# Editing a minibinder against an HMA domain

The target is an HMA domain-containing protein from Eubacteriales: MAGRTVKNRIEIGEKEVTALKNNPEIKNHQNITKTFKIGGLPGGQHDKEEIETYLSQINGVDKVVVNLEDSTVSVDFDPGAIHTDYLRGTLRSLGHDILG

The starting design is an 80-residue minibinder: SSKDEEELELILEKIIKLQNKINDLYLAIAQLKNGAEGGKLDPETEERIRIYEKYIKKFEKELKKLFKRERKVVKKLKAN

Predicted structure:
Amino acid sequence: MAGRTVKNRIEIGEKEVTALKNNPEIKNHQNITKTFKIGGLPGGQHDKEEIETYLSQINGVDKVVVNLEDSTVSVDFDPGAIHTDYLRGTLRSLGHDILG
Amino acid sequence: SSKDEEELELILEKIIKLQNKINDLYLAIAQLKNGAEGGKLDPETEERIRIYEKYIKKFEKELKKLFKRERKVVKKLKAN
């Protein structure tokens, strides 16, 4: 469960993102919120916990809220560190269809 | 068991590296599109984006497999 820690995940991601972005003119660090509509969360609370755990550990993500009632995932993140399509891709890789 | 714990650590390390590559590719594509002022991309830039998208698809398929493996190993560890 707690084997190798993921504490370095943030540091590695920041280094690689910084090298690719390399744009000193962009200093805006305000987060944006994106809400993704999911086709279904068949695992219920288990899917919610898994999504919140994996997305919250991504460098640049401040908050993740999964709403089981309307099948949505809301992510509050730094758009300079994280692209929205990466979040969609991660959700798909976890097994979730994105409707919008 | 210690073998299962070691396997989990290896899987998590691979997941982190792959996630970083995927995000970096998405950010690179976004920068290429933003550099095309006025929304028009030249053919060389469009081809570069297409190559990056091909790698994203490959890496996302691998990531999906790693998530499945992680779930199996976690289930083994909890059953013990």
């Amino acid at each position: 469960m707690a084997g190798r820690t993921v504490k370095n995940r943030i540091e590695i991601g920041e280094k690689e993102v910084t090298a690719l972005k390399n744009n000193p003119e962009i200093k805006n660090h305000q987060n944006i919120t994106k809400t993704f509509k999911i086709g279904g969360l068949p695992g219920g609370q288990h899917d919610k916990e898994e999504i919140e755990t994996y997305l919250s550990q991504i460098n640049g993500v401040d908050k993740v809220v999964v709403n089981l009632e309307d099948s949505t995932v809301s992510v509050d993140f730094d758009p300079g560190a994280i692209h929205t399509d990466y979040l969609r891709g991660t959700l798909r890789s976890l097994g979730h269809d994105i409707l919008g | 068991s210690s073998k299962d714990e070691e396997e989990l650590e290896l899987i998590l390390e691979k997941i982190i590296k792959l996630q970083n590559k995927i995000n970096d590719l998405y950010l690179a594509i976004a920068q290429l599109k933003n550099g095309a002022e006025g929304g028009k991309l030249d053919p060389e830039t469009e081809e570069r984006i297409r190559i990056y998208e091909k790698y994203i698809k490959k890496f996302e398929k691998e990531l999906k497999k790693l998530f499945k493996r992680e779930r199996k190993v976690v289930k083994k560890l909890k059953a013990n």

This binder has two helices and, as modelled, no well-defined position on the target. Each mutant is made from the running best and compared with it. All structures and effects reported here come from computer prediction, not measurement.

Mutant 1. E9W+N23F is predicted to bind worse than the start. Both edits replace polar residues on the first helix with aromatic ones. Large rings can anchor an interface when they find a pocket, but this binder still has no reliable placement, so contacts cannot explain the decline.

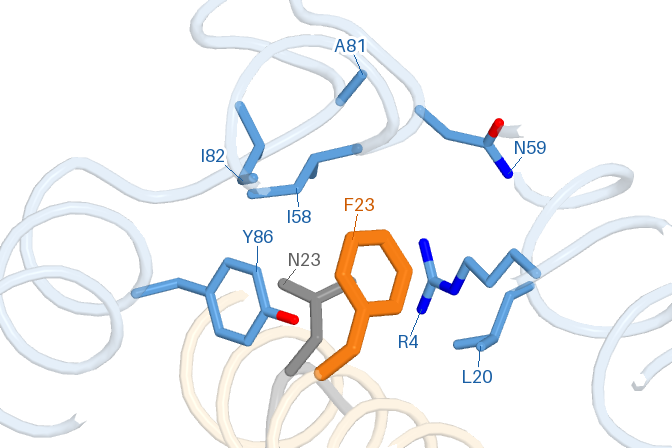
N23F near target Ile58, Asn59 and Tyr86, with the old side chain in gray, the new one in orange and target residues in blue. Each close-up shows one of several predicted models, with close polar atoms joined by dashes; only those that persist from model to model count as bonds in the text.

Mutant 2. E9Q+R71E also scores below the start. It removes a negative charge from the first helix and reverses a positive one on the second. The binder's position remains uncertain, and the effects of the two edits cannot be separated.

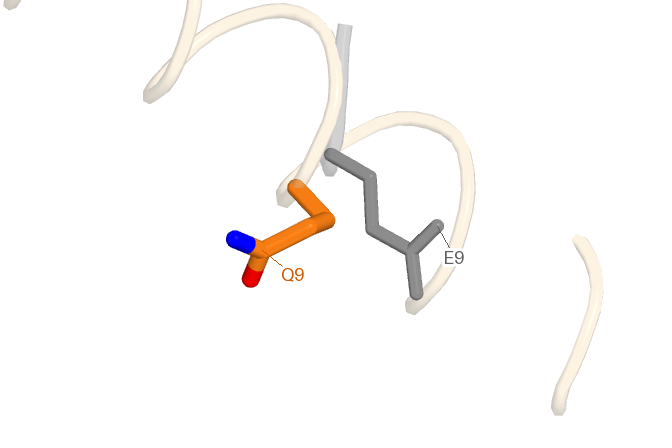
E9Q, with the old binder laid onto the new pose and no target residue close enough to draw.

Mutant 3. With E60I, the modelled interface deteriorates. A branched hydrocarbon replaces an acid on the second helix, but neither version docks convincingly, so no particular contact can be blamed.

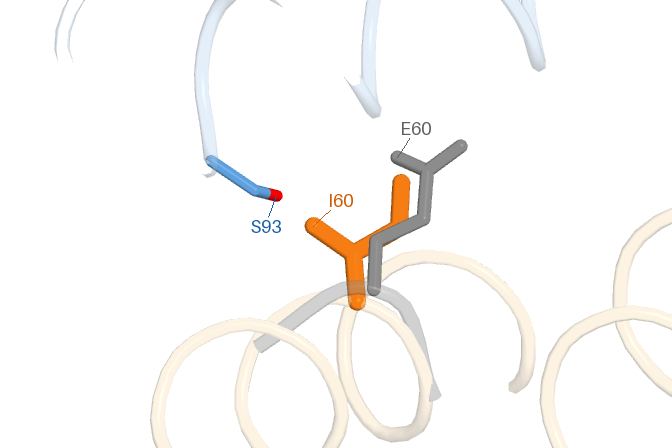
E60I near target Ser93, with the old binder laid onto the new pose.

Mutant 4. I16M+K65A is expected to help, and it becomes the running best. The binder now settles on the target, although neither Met16 on its first helix nor Ala65 on its second makes a consistent contact. The benefit may be indirect, perhaps through how the helices sit together, and it belongs to the pair.

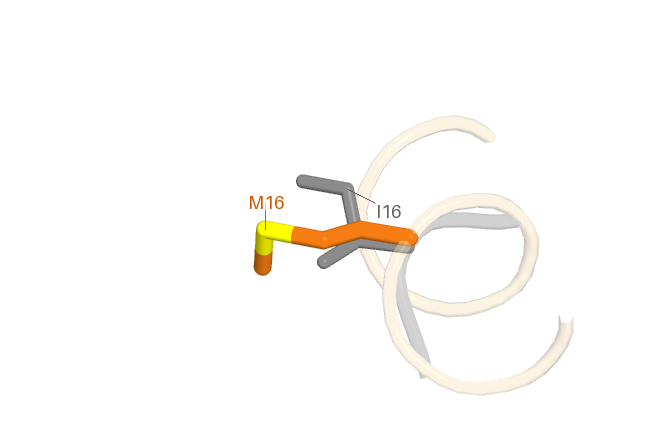
I16M, with the old binder laid onto the new pose and no target residue close enough to draw.

Mutant 5. N23Q is predicted to bind worse. Binder Asn23, on the first helix, hydrogen-bonds to the backbone of target loop residues Ala81 and His83 and rests against target Tyr86. Glutamine carries the same amide one carbon farther out, and the binder loses its defined placement. The extra reach may not suit this arrangement.

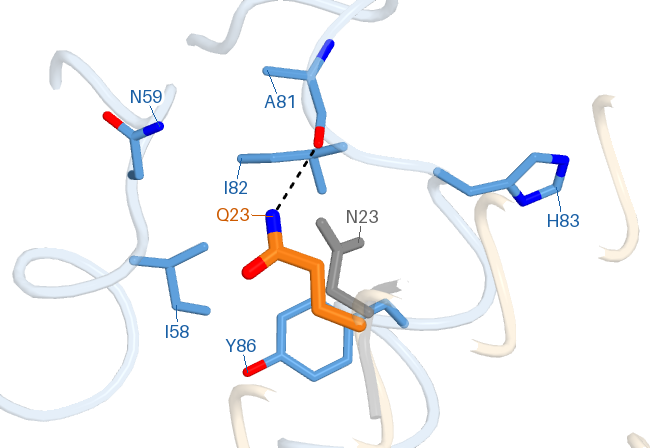
N23Q beside target Ala81, His83 and Tyr86.

Mutant 6. Q19L+N23Q+K64S scores far above the running best and replaces it. On the first helix, Leu19 keeps the packing that glutamine had with target Tyr86, and adds a backbone hydrogen bond to it and contact with target Thr90. Binder Gln23 bonds to the backbone of target Asn59 and Ala81 while still touching Tyr86. On the second helix, Ser64 meets target Ser93 as lysine did.

The pose also shifts. Binder Ile15 reaches target Tyr54, binder Leu27 trades target His83 for Ala81, and binder Glu70 comes near the like-charged target Glu50. Binder Tyr26 leaves target His83, and binder Glu60 loses its salt bridge to target Arg92. Since N23Q alone scores worse, its value apparently depends on the accompanying edits.

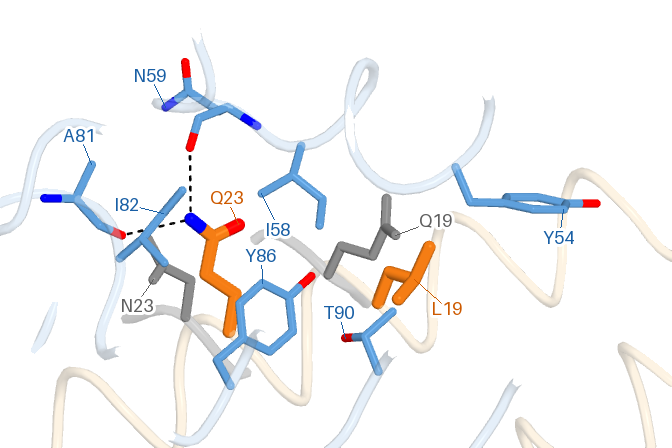
N23Q and Q19L among target Asn59, Ala81, Tyr86 and Thr90.

Mutant 7. Y26L is expected to hurt badly. Binder Tyr26, on the first helix, lies against target Asp85 and Tyr86 and hydrogen-bonds to the Asp85 backbone. Leucine has neither the flat ring nor the hydroxyl, and the binder no longer finds a dependable position. Hydrophobic character alone seems insufficient here.

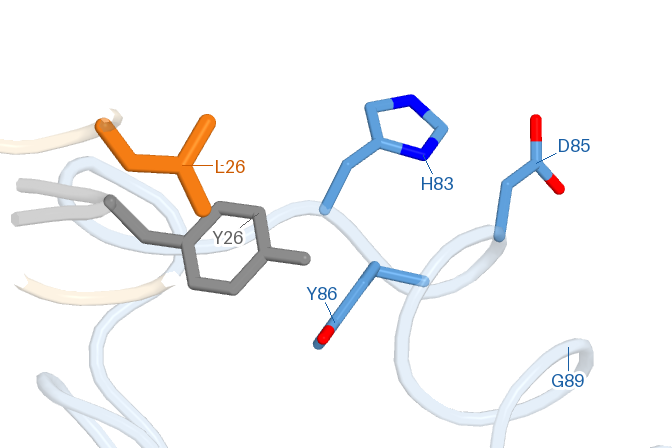
Y26L beside target Asp85 and Tyr86.

Mutant 8. The modelled interface deteriorates sharply with Q23I+Q31H, and the docking becomes uncertain. Isoleucine's side chain cannot make the hydrogen bonds that binder Gln23 offers the target's loops, which is a plausible cause. However, histidine also replaces binder Gln31, which lies against target Glu16 and Leu20, so either edit could be responsible.

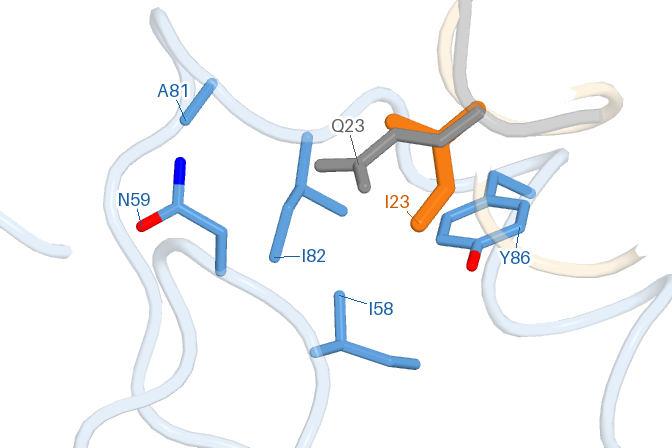
Q23I near target Asn59, Ala81 and Tyr86, with the mutant laid onto the earlier design's pose.

Mutant 9. Y52F is predicted to bind much worse. Binder Tyr52, on the second helix, only grazes target Ile12, Gly13 and Glu16. Phenylalanine packs against Gly13, and binder Asp24, Ala28 and Gln31 gain contacts with target Lys21, Val17 and Ile26, respectively. These contacts do not explain the drop, although the only chemical change is the loss of a hydroxyl.

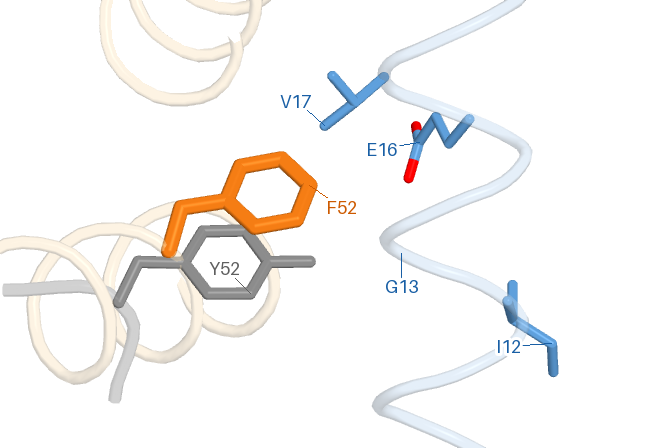
Y52F beside target Ile12, Gly13 and Glu16.

Mutant 10. L12V+L32F+E60R scores far below the running best. Beforehand, binder Leu12 rests on target Tyr54, binder Leu32 brushes target Glu16, and binder Glu60 meets target Gly89 and makes a backbone hydrogen bond to Ser93. Shortening the first, enlarging the second and reversing the charge of the third leaves no trustworthy pose, and the damage cannot be assigned to one edit.

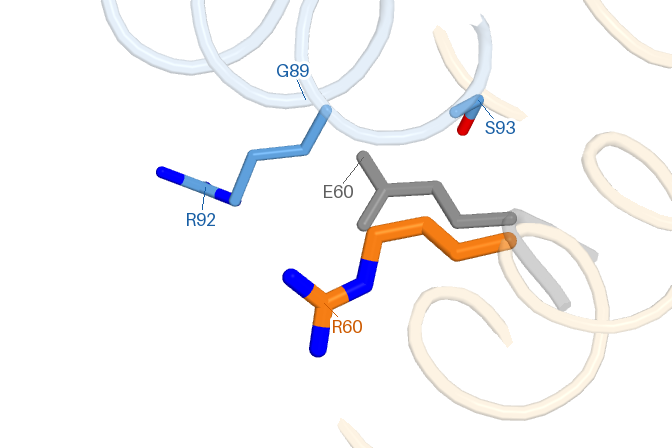
E60R near target Gly89, Arg92 and Ser93, with the mutant laid onto the earlier design's pose.

Mutant 11. Y55E leaves predicted binding about the same and is not kept. Binder Tyr55, on the second helix, touches target Val6 and Arg9 and hydrogen-bonds to the latter. Glutamate holds no lasting contact, even though its charge complements arginine. This patch appears to contribute little.

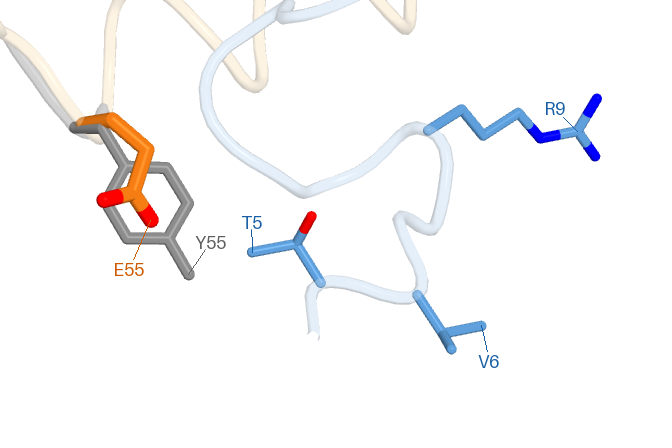
Y55E near target Val6 and Arg9.

Mutant 12. Q31K+F59Y is expected to hurt greatly. Lysine brings a positive charge where binder Gln31 meets target Glu16 and Leu20. Tyrosine adds a hydroxyl where binder Phe59, on the second helix, meets the nonpolar target Val6 and Ile10. Burying that hydroxyl could be costly, but the mutant has no settled position in which to check the idea.

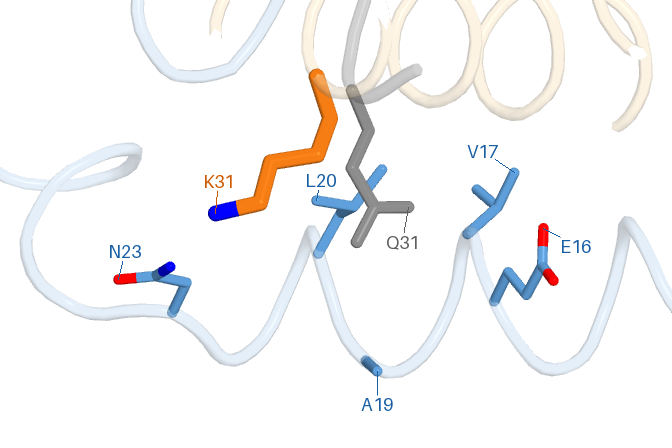
Q31K near target Glu16 and Leu20.

Mutant 13. Q23N, which restores the original residue, is predicted to bind much worse. Binder Asn23 keeps the backbone bond to target Ala81 and the packing on Tyr86 but misses Asn59. The pose shifts, bringing binder Leu27 onto target Ile82. In this background, glutamine's extra length probably lets it bridge two target loops, whereas the background of mutant 5 favors asparagine.

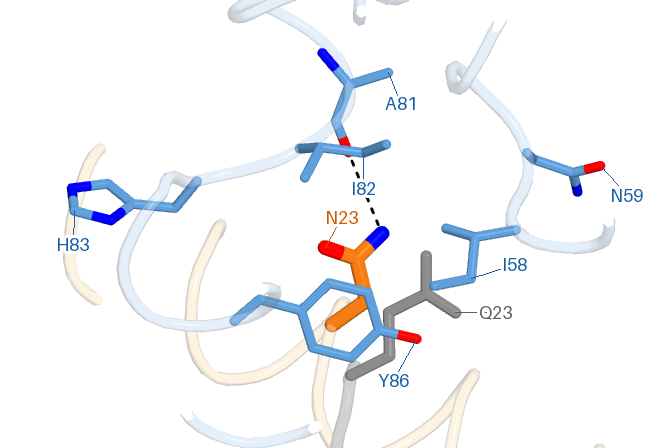
Q23N beside target Asn59, Ala81 and Tyr86.

Mutant 14. With K17E+I22T+V74K the modelled interface improves greatly, giving a new running best. On the first helix, the smaller and more polar Thr22 packs on target Tyr86 as isoleucine did. Binder positions 17 and 74 make no persistent target contact before or after. Elsewhere, binder Tyr52 settles against target Ile12 and Glu16, and binder Glu70 hydrogen-bonds to target Tyr54, while binder Leu19 and Leu63 lose their packing on target Tyr86 and Ser93, respectively. These small rearrangements do not clearly account for so large a gain.

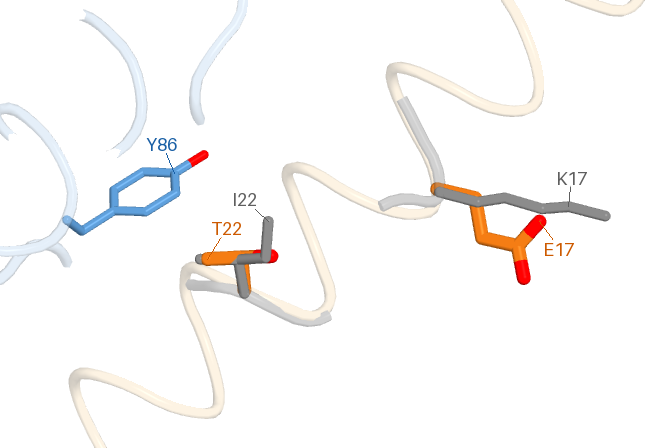
I22T and K17E, with target Tyr86 drawn.

Mutant 15. E70A scores above the running best and is carried forward. Binder Glu70, on the second helix, packs against and hydrogen-bonds to target Tyr54, but also sits near the negative target Glu50. Alanine only skims Tyr54 and carries no charge, so relief from repulsion probably outweighs the lost bond. Binder Leu19 regains its packing on target Tyr86 and binder Leu27 reaches target Val17, while binder Tyr52 slips off target Glu16.

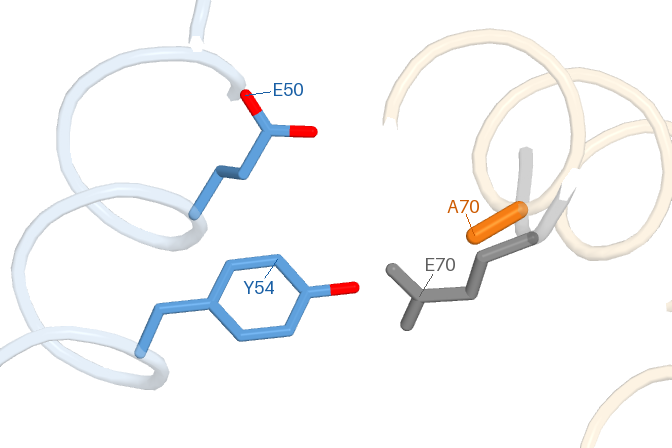
E70A beside target Glu50 and Tyr54.

Mutant 16. L19F+L27F is predicted to bind far worse. Binder Phe19 keeps target Thr90 and the backbone bond to Tyr86, but exchanges packing on Tyr86 for Tyr54 and Ile58. Binder Phe27 keeps target Val17, Leu20 and Ala81, but trades Ile82 for Gly80. The rigid rings may fit these spaces less well than leucine, though neither is tested alone.

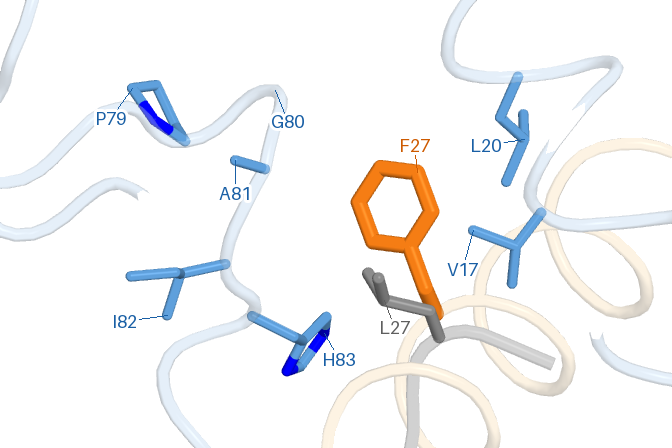
L27F among target Val17, Leu20, Gly80, Ala81 and Ile82.

Mutant 17. Y26N+L27W+A28T makes the modelled interface deteriorate severely. Binder Asn26 still touches target Asp85 and Tyr86, but has no ring to lay against them. Binder Trp27 keeps target Leu20 and Ala81, reaches Lys21 and Ile26, and bonds to the Gly80 backbone, while losing Val17 and Ile82. Binder Thr28, like alanine, makes only glancing contacts. The pose shifts and binder Ser64 leaves target Ser93, suggesting that the reshaped first helix disturbs the wider fit.

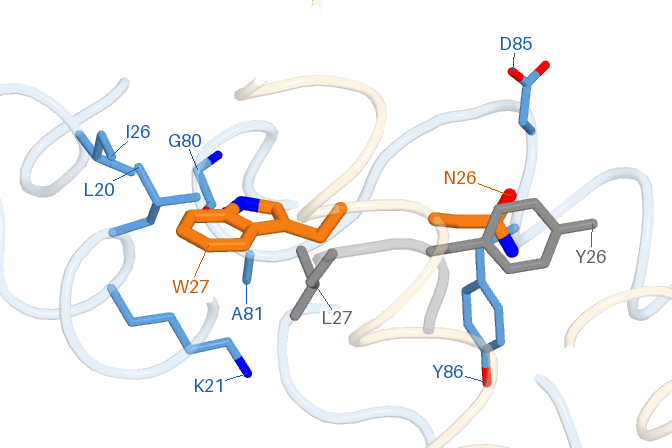
L27W and Y26N near target Leu20, Gly80, Ala81, Asp85 and Tyr86.

Mutant 18. D24N+L27M+R48L scores about level with the running best and is not adopted. Binder Asn24 removes a like-charge pairing with target Glu14 but loosens contact with Val17. Binder Met27 gives up target Val17 and Leu20, keeps Ala81 and Ile82, and adds His83. On the second helix, Leu48 loses arginine's faint touch on target Glu16. The pose shifts and binder Leu19 stops packing on target Tyr86, so gains and losses may cancel.

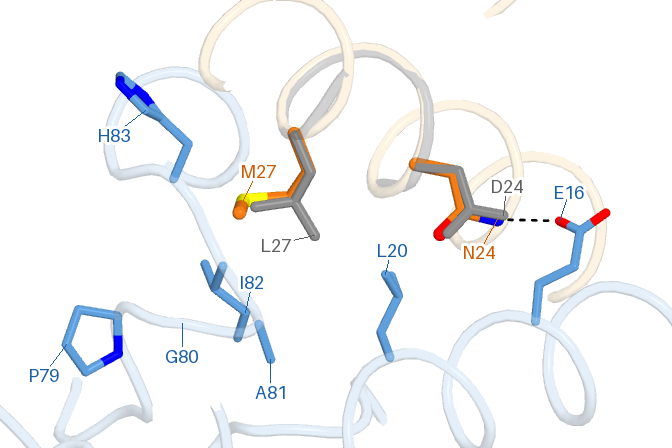
L27M and D24N near target Leu20, Ala81, Ile82 and His83, with the old binder laid onto the new pose.

Mutant 19. R48H is expected to make little difference, and the running best stays. Histidine drops the marginal contact between binder Arg48 and target Glu16, and binder Leu19 again loses its packing on target Tyr86. Position 48 appears peripheral to the interface.

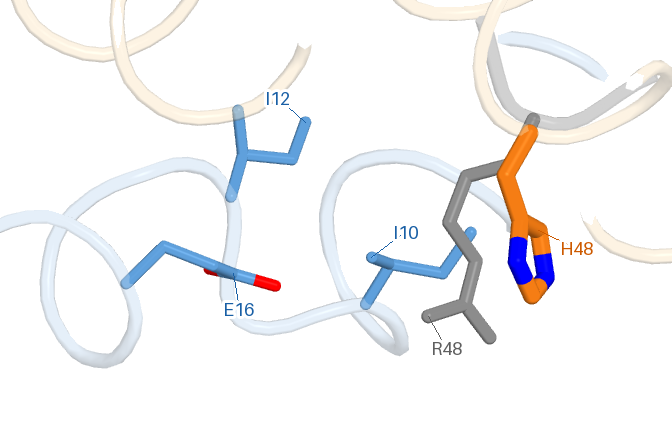
R48H near target Ile10, Ile12 and Glu16.

The overall best is mutant 15, which carries I16M+K17E+Q19L+I22T+N23Q+K64S+K65A+E70A+V74K. It has a confidently modelled interface and is predicted to bind far better than the start.

Its sequence is: SSKDEEELELILEKIMELLNKTQDLYLAIAQLKNGAEGGKLDPETEERIRIYEKYIKKFEKELSALFKRARKVKKKLKAN

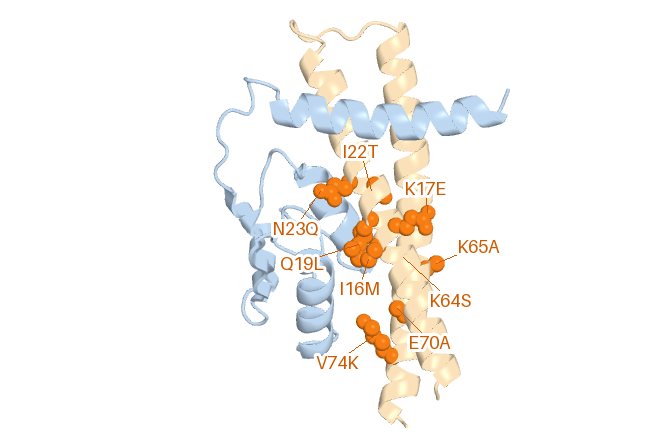
The whole final complex, with the target in pale blue, the binder in pale orange and side chains that differ from the start as orange spheres.

The predictions favor a first helix that gathers binder Leu19, Thr22, Gln23 and Tyr26 around target Tyr86. In this pose, position 23 needs an amide long enough to reach the backbone of target Asn59 and Ala81, and position 26 prefers tyrosine to the smaller residues tried. Leucine suits position 27, against target Val17, Leu20, Ala81 and Ile82. Binder Leu12 and Ile15 supply hydrophobic cover for target Tyr54, and binder Met16 lies against target Gln57.

On the second helix, the favored design keeps Tyr52 against target Ile12, and Glu60 and Ser64 along target Gly89 and Ser93. Binder Phe67 packs on target Tyr54, Ser93 and Leu94, though it is never varied. Near target Glu50, the models favor a small neutral residue at binder position 70, and binder Arg71 provides a salt bridge. They argue against an acid at position 70, against removing the hydroxyl of Tyr52 and, less certainly because those edits come in combinations, against aromatic bulk at positions 19 and 27.